Interviewer: Which surface of the target, a DUF2325 domain-containing protein from Nitrosomonadaceae, does this antibody Fv cover?

The target: MTALIVGGDYTQTLKRELLAYGLRRVEHWDGRQPRFAKRPIPNSARLVVILYDFVSHSVANALKQQANKNGVPLVFCRGSTHELRRKLESMELSRLPCHRLR

The starting Fv: VH: QVQLKESGPDLVQPSQTLSLTCTVSGFPLTDYEMHWVRQPPGKGLEWVGTLFIRGFKAYNSALKSRLSISRDTSKNQVFLKLSSLETEDTAMYYCTRSEIEDDQVTGSDYWGQGTSVTVSS VL: DIQMTQTTSSLSASLGDRVTFSCRASQDVDDDLNWYQQKPDGTVKLLIFYASRLQSGVPSRFSGSGSGTDYSLTIANLEQEDFATYFCQQDDYFPMTFGSGTKLEIK

Here is the predicted structure of the unmutated complex.
Amino acid sequence: MTALIVGGDYTQTLKRELLAYGLRRVEHWDGRQPRFAKRPIPNSARLVVILYDFVSHSVANALKQQANKNGVPLVFCRGSTHELRRKLESMELSRLPCHRLR
Amino acid sequence: QVQLKESGPDLVQPSQTLSLTCTVSGFPLTDYEMHWVRQPPGKGLEWVGTLFIRGFKAYNSALKSRLSISRDTSKNQVFLKLSSLETEDTAMYYCTRSEIEDDQVTGSDYWGQGTSVTVSS
Amino acid sequence: DIQMTQTTSSLSASLGDRVTFSCRASQDVDDDLNWYQQKPDGTVKLLIFYASRLQSGVPSRFSGSGSGTDYSLTIANLEQEDFATYFCQQDDYFPMTFGSGTKLEIK
Repeated sequence: MTALIVGGDYTQTLKRELLAYGLRRVEHWDGRQPRFAKRPIPNSARLVVILYDFVSHSVANALKQQANKNGVPLVFCRGSTHELRRKLESMELSRLPCHRLR
Repeated sequence: QVQLKESGPDLVQPSQTLSLTCTVSGFPLTDYEMHWVRQPPGKGLEWVGTLFIRGFKAYNSALKSRLSISRDTSKNQVFLKLSSLETEDTAMYYCTRSEIEDDQVTGSDYWGQGTSVTVSS
Repeated sequence: DIQMTQTTSSLSASLGDRVTFSCRASQDVDDDLNWYQQKPDGTVKLLIFYASRLQSGVPSRFSGSGSGTDYSLTIANLEQEDFATYFCQQDDYFPMTFGSGTKLEIK
């Protein structure tokens, strides 16, 4: 149960937020170089977070296509913890271990 | 000093509801993942459920319809309720915690001593 | 669900011996594999996390290794307090699952 963050320089608060929602590990790619467009998303990935202010459109589009092909949920955000939290809480969590309880 | 202690009844009857409390000290519940794990006599460990740091929950699918896990962070307590008890629910019940270390969740670094529950007529 | 298999239910060894415990996952768990010690009184202690990381306060005679589906715990130079039951556990996938345990007994 791995989350992949692509983009940003200092992602520790985002990593903690993802782990707080039940992910078991977080991997980070800085996403700056064109080679990231071709880099395979890890097989263990269950969520991809793209920090779109830090990633080129070509890298972002390539990773989005890869995630869609593999059935991995993908989220775009600017990189604030508040925005990430809001997006995580609005997602259907059926592919994650936790379920929203009423 | 980190401590976890389970408490509750040691003998209950089938069809009743089990209510267990895990009382913690030495850390804030809001910062840690909490788990319930049980061990039937002479058998291995079975995960019951997890309360994630942001308050979401995951339950063992075999128990999900009968199980409720919650917390009261102001009282430093985590709760387990298991309804419609069966004799197969006889076990030692543990509460445990896990922490975040850098980019991952660690194993359960602290366990309570466990509380023995017998489901018998 | 991921099955964790510890095929050996018990081992016998003497003080000072070196022993190795085996654990196999039914699929790749990406090194998210923990080892626990359970004493006869039921107390449980984390020894190793993430396959090979030694938990703080655990003696260096304990070590973990392996990857993919096959993992091992090794205790060098056995001491009196090491006679206990040892469980592996994967935490890469929910539900978290445990091996059935291997009991280490004094010869």

Designer: A helix, the loop and strand after it, and both ends of the chain. Heavy CDR-H2 lies against A20 and Y21, while both antibody chains converge on R24 and R25. Numbering is sequential along each chain, and residues not marked heavy or light are the target's. Every structure and binding effect here is computed, not measured.

Interviewer: Heavy F56 rests on Y21 and C98, light D91 pairs with R24, and light Y93 grazes M1 and R46. Do heavy F56V, light D91S and light Y93D affect binding?

Designer: They seem to: predicted binding improves, making this the working design. The valine keeps both contacts, the serine gives up the salt bridge, and light D93 meets M1 and pairs with R100. That new charge pair may help, though no mutation is isolated.

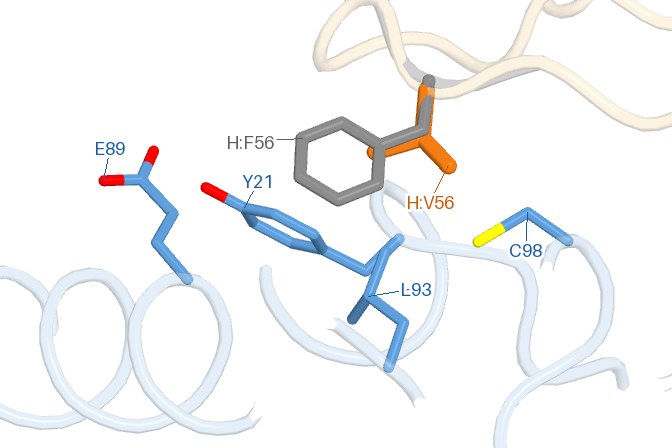
Heavy F56V near Y21 and C98, with the old side chain gray, the new one orange and target residues blue. Only one of the repeated predictions is pictured each time, with dashes for its possible hydrogen bonds; some don't hold up in repeat predictions, and the text doesn't count them.

Interviewer: Heavy F52 lies against Y21, G22 and P97, and heavy Q104 against R25. Does binding improve with heavy F52S and Q104E?

Designer: No, predicted binding declines. The serine hydrogen-bonds to the backbone of A20 and Y21, and the glutamate only brushes L19. Polar bonds may be poor compensation for the ring's packing.

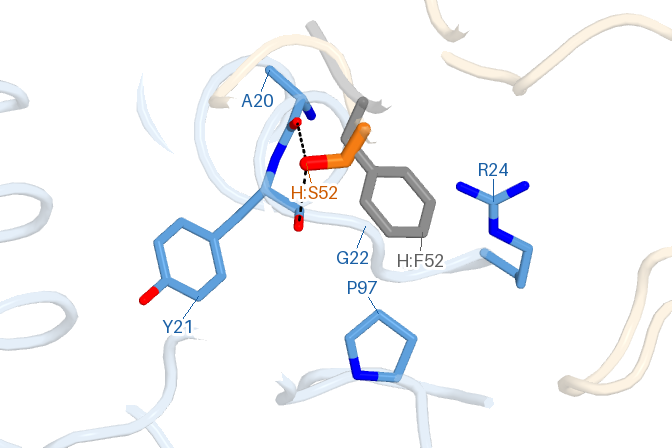
Heavy F52S near A20, Y21, G22 and P97.

Interviewer: Heavy R54 pairs with E17, heavy D102 bonds through its backbone to Q12, and light F94 touches M1, R24, P97 and L101. Would heavy R54H, heavy D102T and light F94Y be an improvement?

Designer: No, a predicted setback. The tyrosine hydrogen-bonds to G22 and R24, and the histidine to E17. But the Q12 bond goes, as do backbone bonds from heavy positions 53 and 54 to A20, perhaps loosening the hold on the helix.

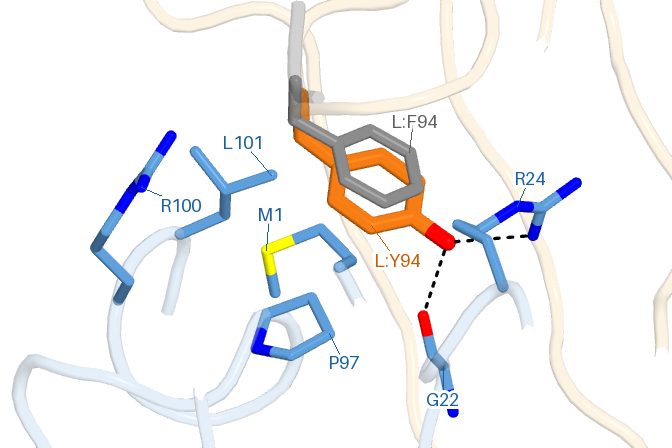
Light F94Y near G22, R24, P97 and L101.

Interviewer: Heavy I53 packs against A20 and bonds to its backbone; light D93 pairs with R100. What do you predict for heavy I53Y with light D93N?

Designer: Complex formation is predicted to be strongly disfavoured. The tyrosine reaches the backbone of R16, but the A20 backbone bonds disappear, and neutral asparagine loses the R100 salt bridge. Either loss could matter.

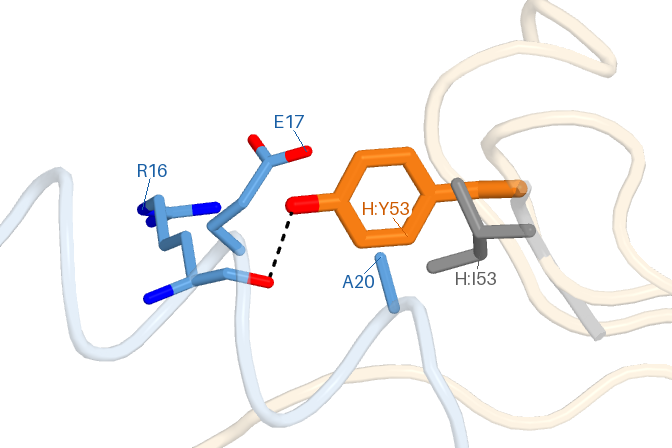
Heavy I53Y near R16, E17 and A20.

Interviewer: Light D92 hydrogen-bonds to M1, near light F94 on R24 and P97, and heavy D102 holds Q12. Do heavy D102S, light D92V and light F94I strengthen or weaken the complex?

Designer: They weaken it in the model. The valine keeps only backbone bonding to M1, the isoleucine moves to C98 and R100, and the serine lets go of Q12. CDR-H3 also loses its backbone bonds to R24 and V26, a plausible cost.

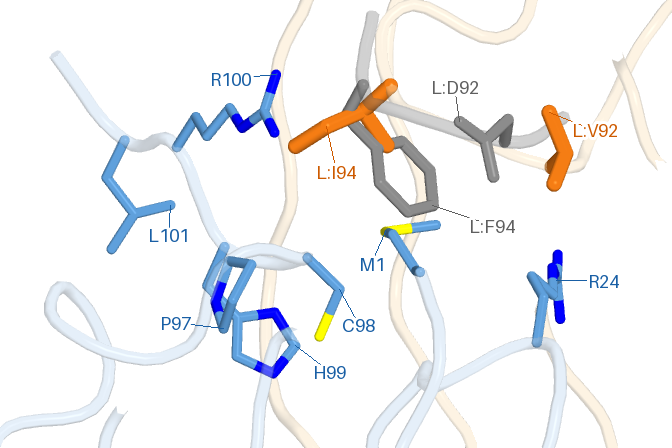
Light F94I and D92V near M1, R24, P97, C98 and R100.

Interviewer: Heavy V105 nestles against L19 and R24 and bonds to the R24 backbone, while light D93 pairs with R100. Do heavy V105F and light D93T affect binding?

Designer: Apparently: predicted binding weakens sharply. The ring still packs, but CDR-H3's backbone bonds to R24, V26 and Q12 vanish, suggesting that its bulk displaces the loop. The threonine also has no lasting contact.

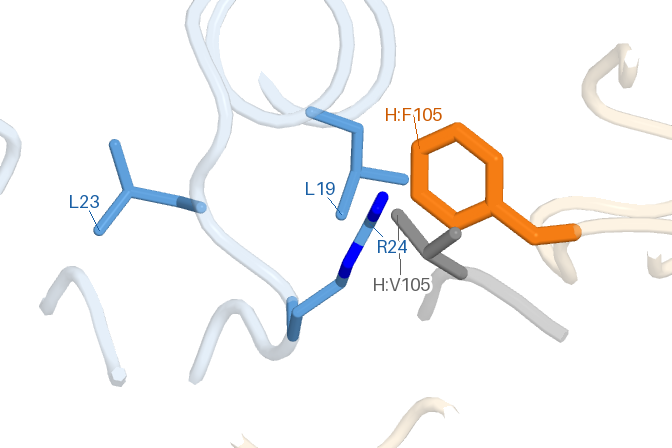
Heavy V105F near L19, L23 and R24.

Interviewer: Heavy L29 has no stable contact, heavy A58 skims L101, and light F94 spans M1, R24, P97 and L101. Is binding better with heavy L29V, heavy A58V and light F94A?

Designer: No, it is expected to decline. None of the new residues holds the target, and the binder shifts. Alanine probably leaves the ring's space unfilled.

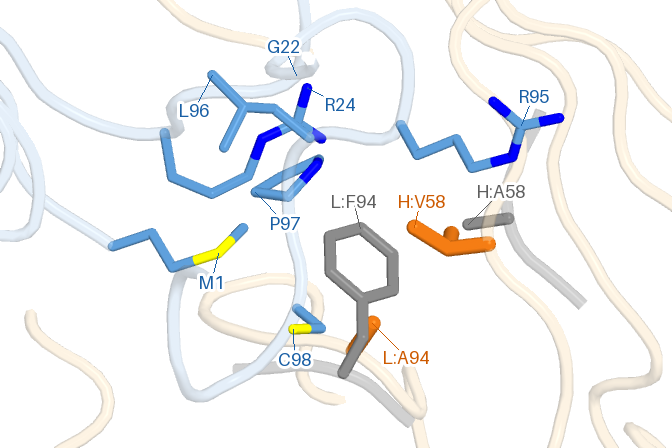
Light F94A and heavy A58V near M1, R24 and P97.

Interviewer: Heavy E33 pairs with R24, light F94 lies against that arginine, and heavy I53 sits on A20. Would heavy E33G, heavy I53T and light F94G improve things?

Designer: No, a large predicted setback, with no reliable placement of the binder. New contacts can't be read, but stripping both charge and packing from around R24 is a plausible cause.

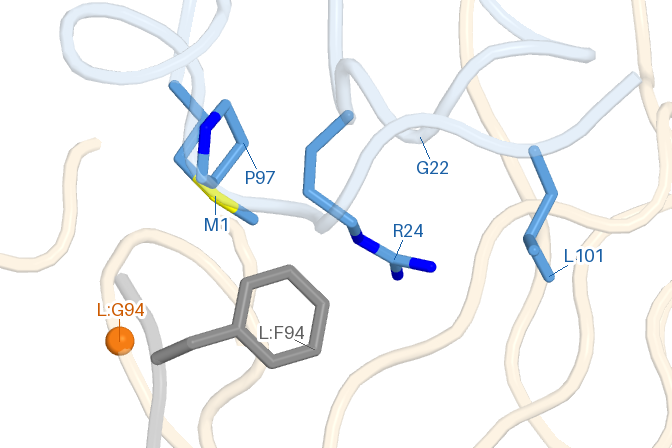
Light F94G near G22, R24 and P97.

Interviewer: Heavy R54 pairs with E17 but sits near the positive R85, and heavy Y59 grazes L101. What is the outlook for heavy R54Q and Y59L?

Designer: Complex formation is predicted to be about unaffected, so the working design stays. Glutamine hydrogen-bonds to E17 and keeps the A20 and Y21 contacts, while leucine bonds backbone to backbone with L101. Relief from R85 may offset the lost salt bridge.

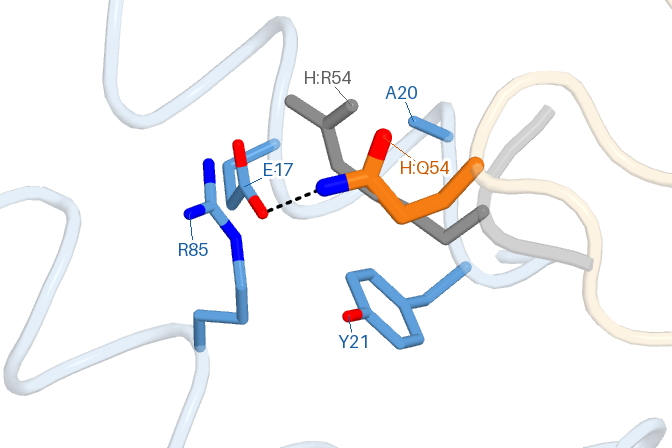
Heavy R54Q near E17, A20, Y21 and R85.

Interviewer: Heavy D102 bonds to Q12, and light D30 pairs with R25. Do heavy D102E and light D30Y strengthen or weaken the complex?

Designer: They are predicted to strengthen it, and both enter the working design. The glutamate keeps the Q12 bond, and the tyrosine settles on N43 and S44. Light D32 takes over R25, and light S91 hydrogen-bonds to R24. The design seems to gain packing without leaving R25 unpaired.

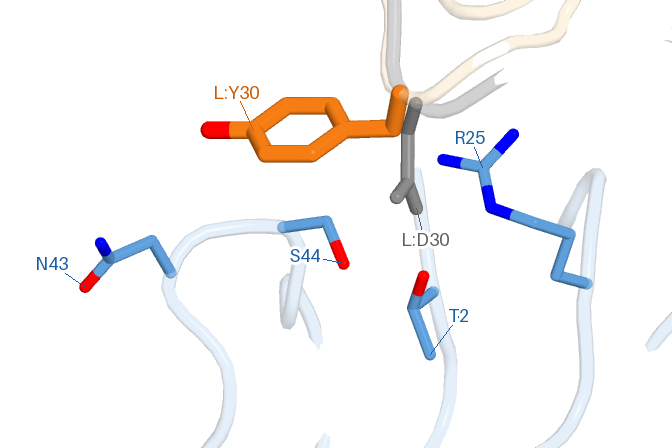
Light D30Y near R25, N43 and S44.

Interviewer: With light D32 on R25 and light S91 on R24, do light D32W and S91I affect binding?

Designer: They seem to: modelled binding weakens greatly. Tryptophan lands on L19 and R24, isoleucine keeps only the backbone bond, and the binder shifts, pulling heavy F52 off P97 and C98. These arginines probably prefer small polar partners here.

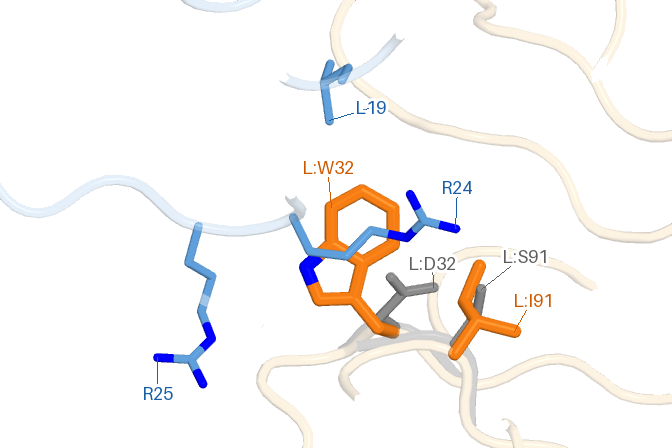
Light D32W and S91I near L19, R24 and R25, with the old binder laid onto the new pose.

Interviewer: Heavy Q104 skims L19, R24 and R25; light D92 holds M1 and R25; light F94 covers R24 and P97. Does binding improve with heavy Q104W, light D92L and light F94Y?

Designer: No, the prediction is a decline. Tryptophan packs against R25 and tyrosine again bonds to G22 and R24, but leucine cannot form the R25 salt bridge. Heavy-chain packing on C98 and L101 also goes, and these losses may outweigh the gains.

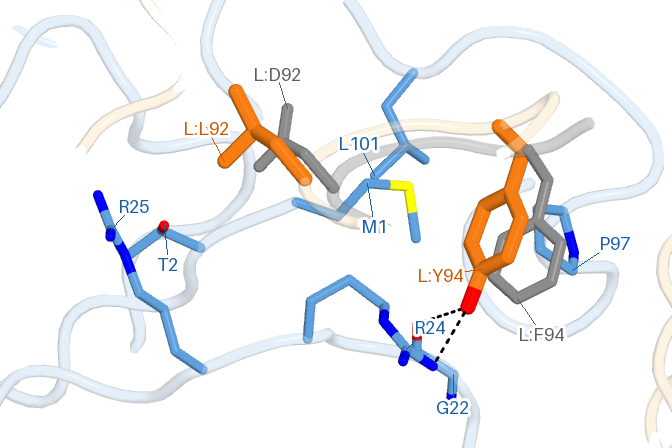
Light F94Y and D92L near M1, G22, R24 and R25.

Interviewer: Heavy F52 covers G22, P97 and C98, heavy D103 bonds to the V26 backbone, and light S91 to R24. Would heavy F52R, heavy D103S and light S91R be a step forward?

Designer: No, a major predicted setback. The serine keeps the V26 bond and adds one to K15, but both new arginines sit near R24 and probably repel it.

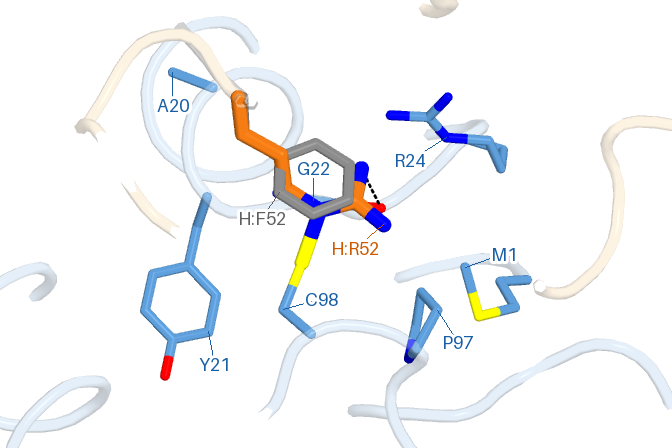
Heavy F52R near G22, R24, P97 and C98.

Interviewer: Heavy E102 holds Q12, light Y30 rests on N43 and S44, and light D92 binds M1 and R25. What do you expect from heavy E102R, light Y30R and light D92H?

Designer: Complex formation is predicted to be disfavoured. The Q12 bond survives, and light R30 pairs with E27 but also sits near R25. The histidine gives up the M1 bonds and R25 salt bridge. Trading acid for base beside R25 likely hurts.

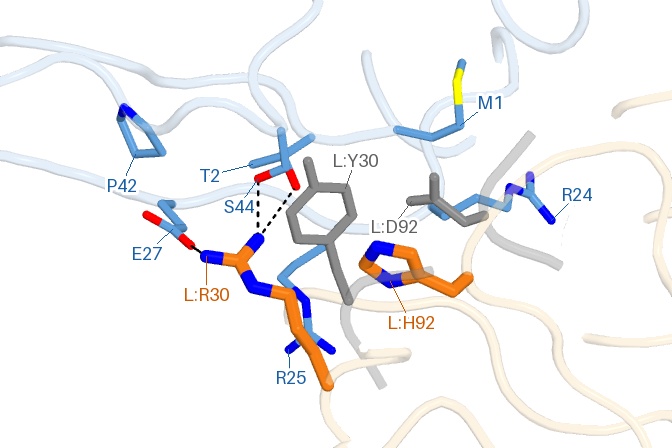
Light Y30R and D92H near M1, R25, E27 and S44.

Interviewer: Heavy E33 pairs with R24, and light Y50 bonds to the R24 backbone and lies against R25. Do heavy E33K and light Y50I strengthen or weaken the complex?

Designer: They weaken it severely in the prediction, which finds no dependable binding arrangement. Lysine would presumably repel R24, and isoleucine lacks tyrosine's hydroxyl.

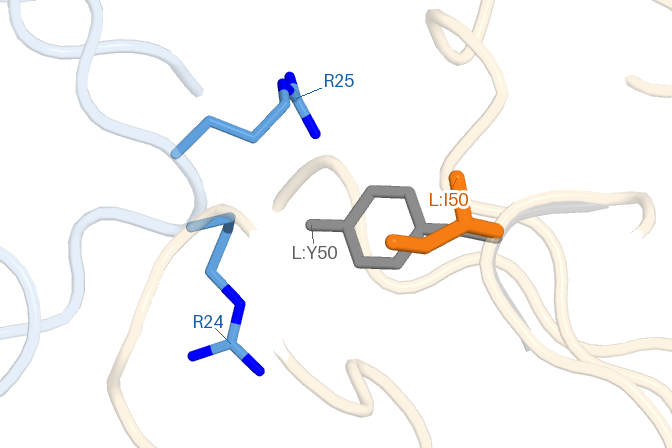
Light Y50I near R24 and R25, with the variant laid onto the earlier design's pose.

Interviewer: Light Y30 sits on N43 and S44, light D93 pairs with R100, and light P95 grazes L101. Do light Y30D, D93E and P95V affect binding?

Designer: They appear to: predicted binding weakens. The aspartate regains R25, but the glutamate leaves R100 for C98, the valine makes no lasting contact, and the binder shifts. Side-chain length may matter at light 93, and the proline may shape that loop.

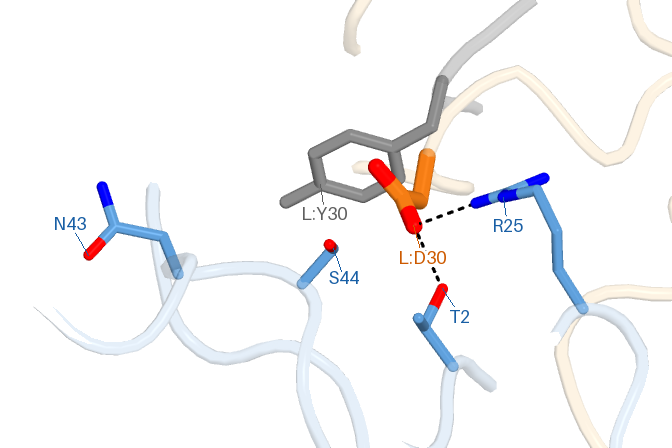
Light Y30D near T2, R25, N43 and S44.

Interviewer: Which design is best overall?

Designer: The one carrying heavy F56V and D102E with light D30Y, D91S and Y93D. It is predicted to bind far better than the start, with a confidently modelled interface.

Its sequence: VH: QVQLKESGPDLVQPSQTLSLTCTVSGFPLTDYEMHWVRQPPGKGLEWVGTLFIRGVKAYNSALKSRLSISRDTSKNQVFLKLSSLETEDTAMYYCTRSEIEEDQVTGSDYWGQGTSVTVSS VL: DIQMTQTTSSLSASLGDRVTFSCRASQDVYDDLNWYQQKPDGTVKLLIFYASRLQSGVPSRFSGSGSGTDYSLTIANLEQEDFATYFCQQSDDFPMTFGSGTKLEIK

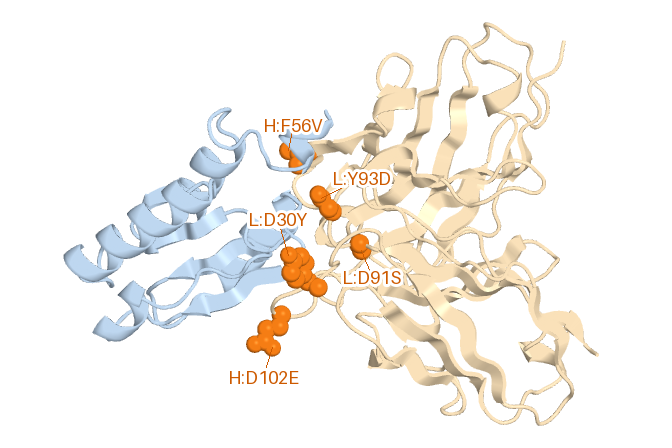
The final complex, with the target pale blue, the binder pale orange and side chains that differ from the start as orange spheres.

Interviewer: So what does this target want from a binder?

Designer: The predictions favour acidic and polar partners for its arginines: heavy E33 and light S91 for R24, light D32 and D92 for R25, and light D93 for R100. They favour rings at heavy 52 and light 94 over P97, and tyrosines at light 30 and 50. Compact hydrophobic residues suit heavy 53, 56 and 105, with backbone bonds to A20, R24 and V26 intact, while heavy 54 appears to tolerate glutamine.

Because the mutations come in groups, these preferences are inferences. The predictions argue against positive charge beside R24 or R25, bulk at heavy 105 or light 32 and 91, and shrinking the rings over P97.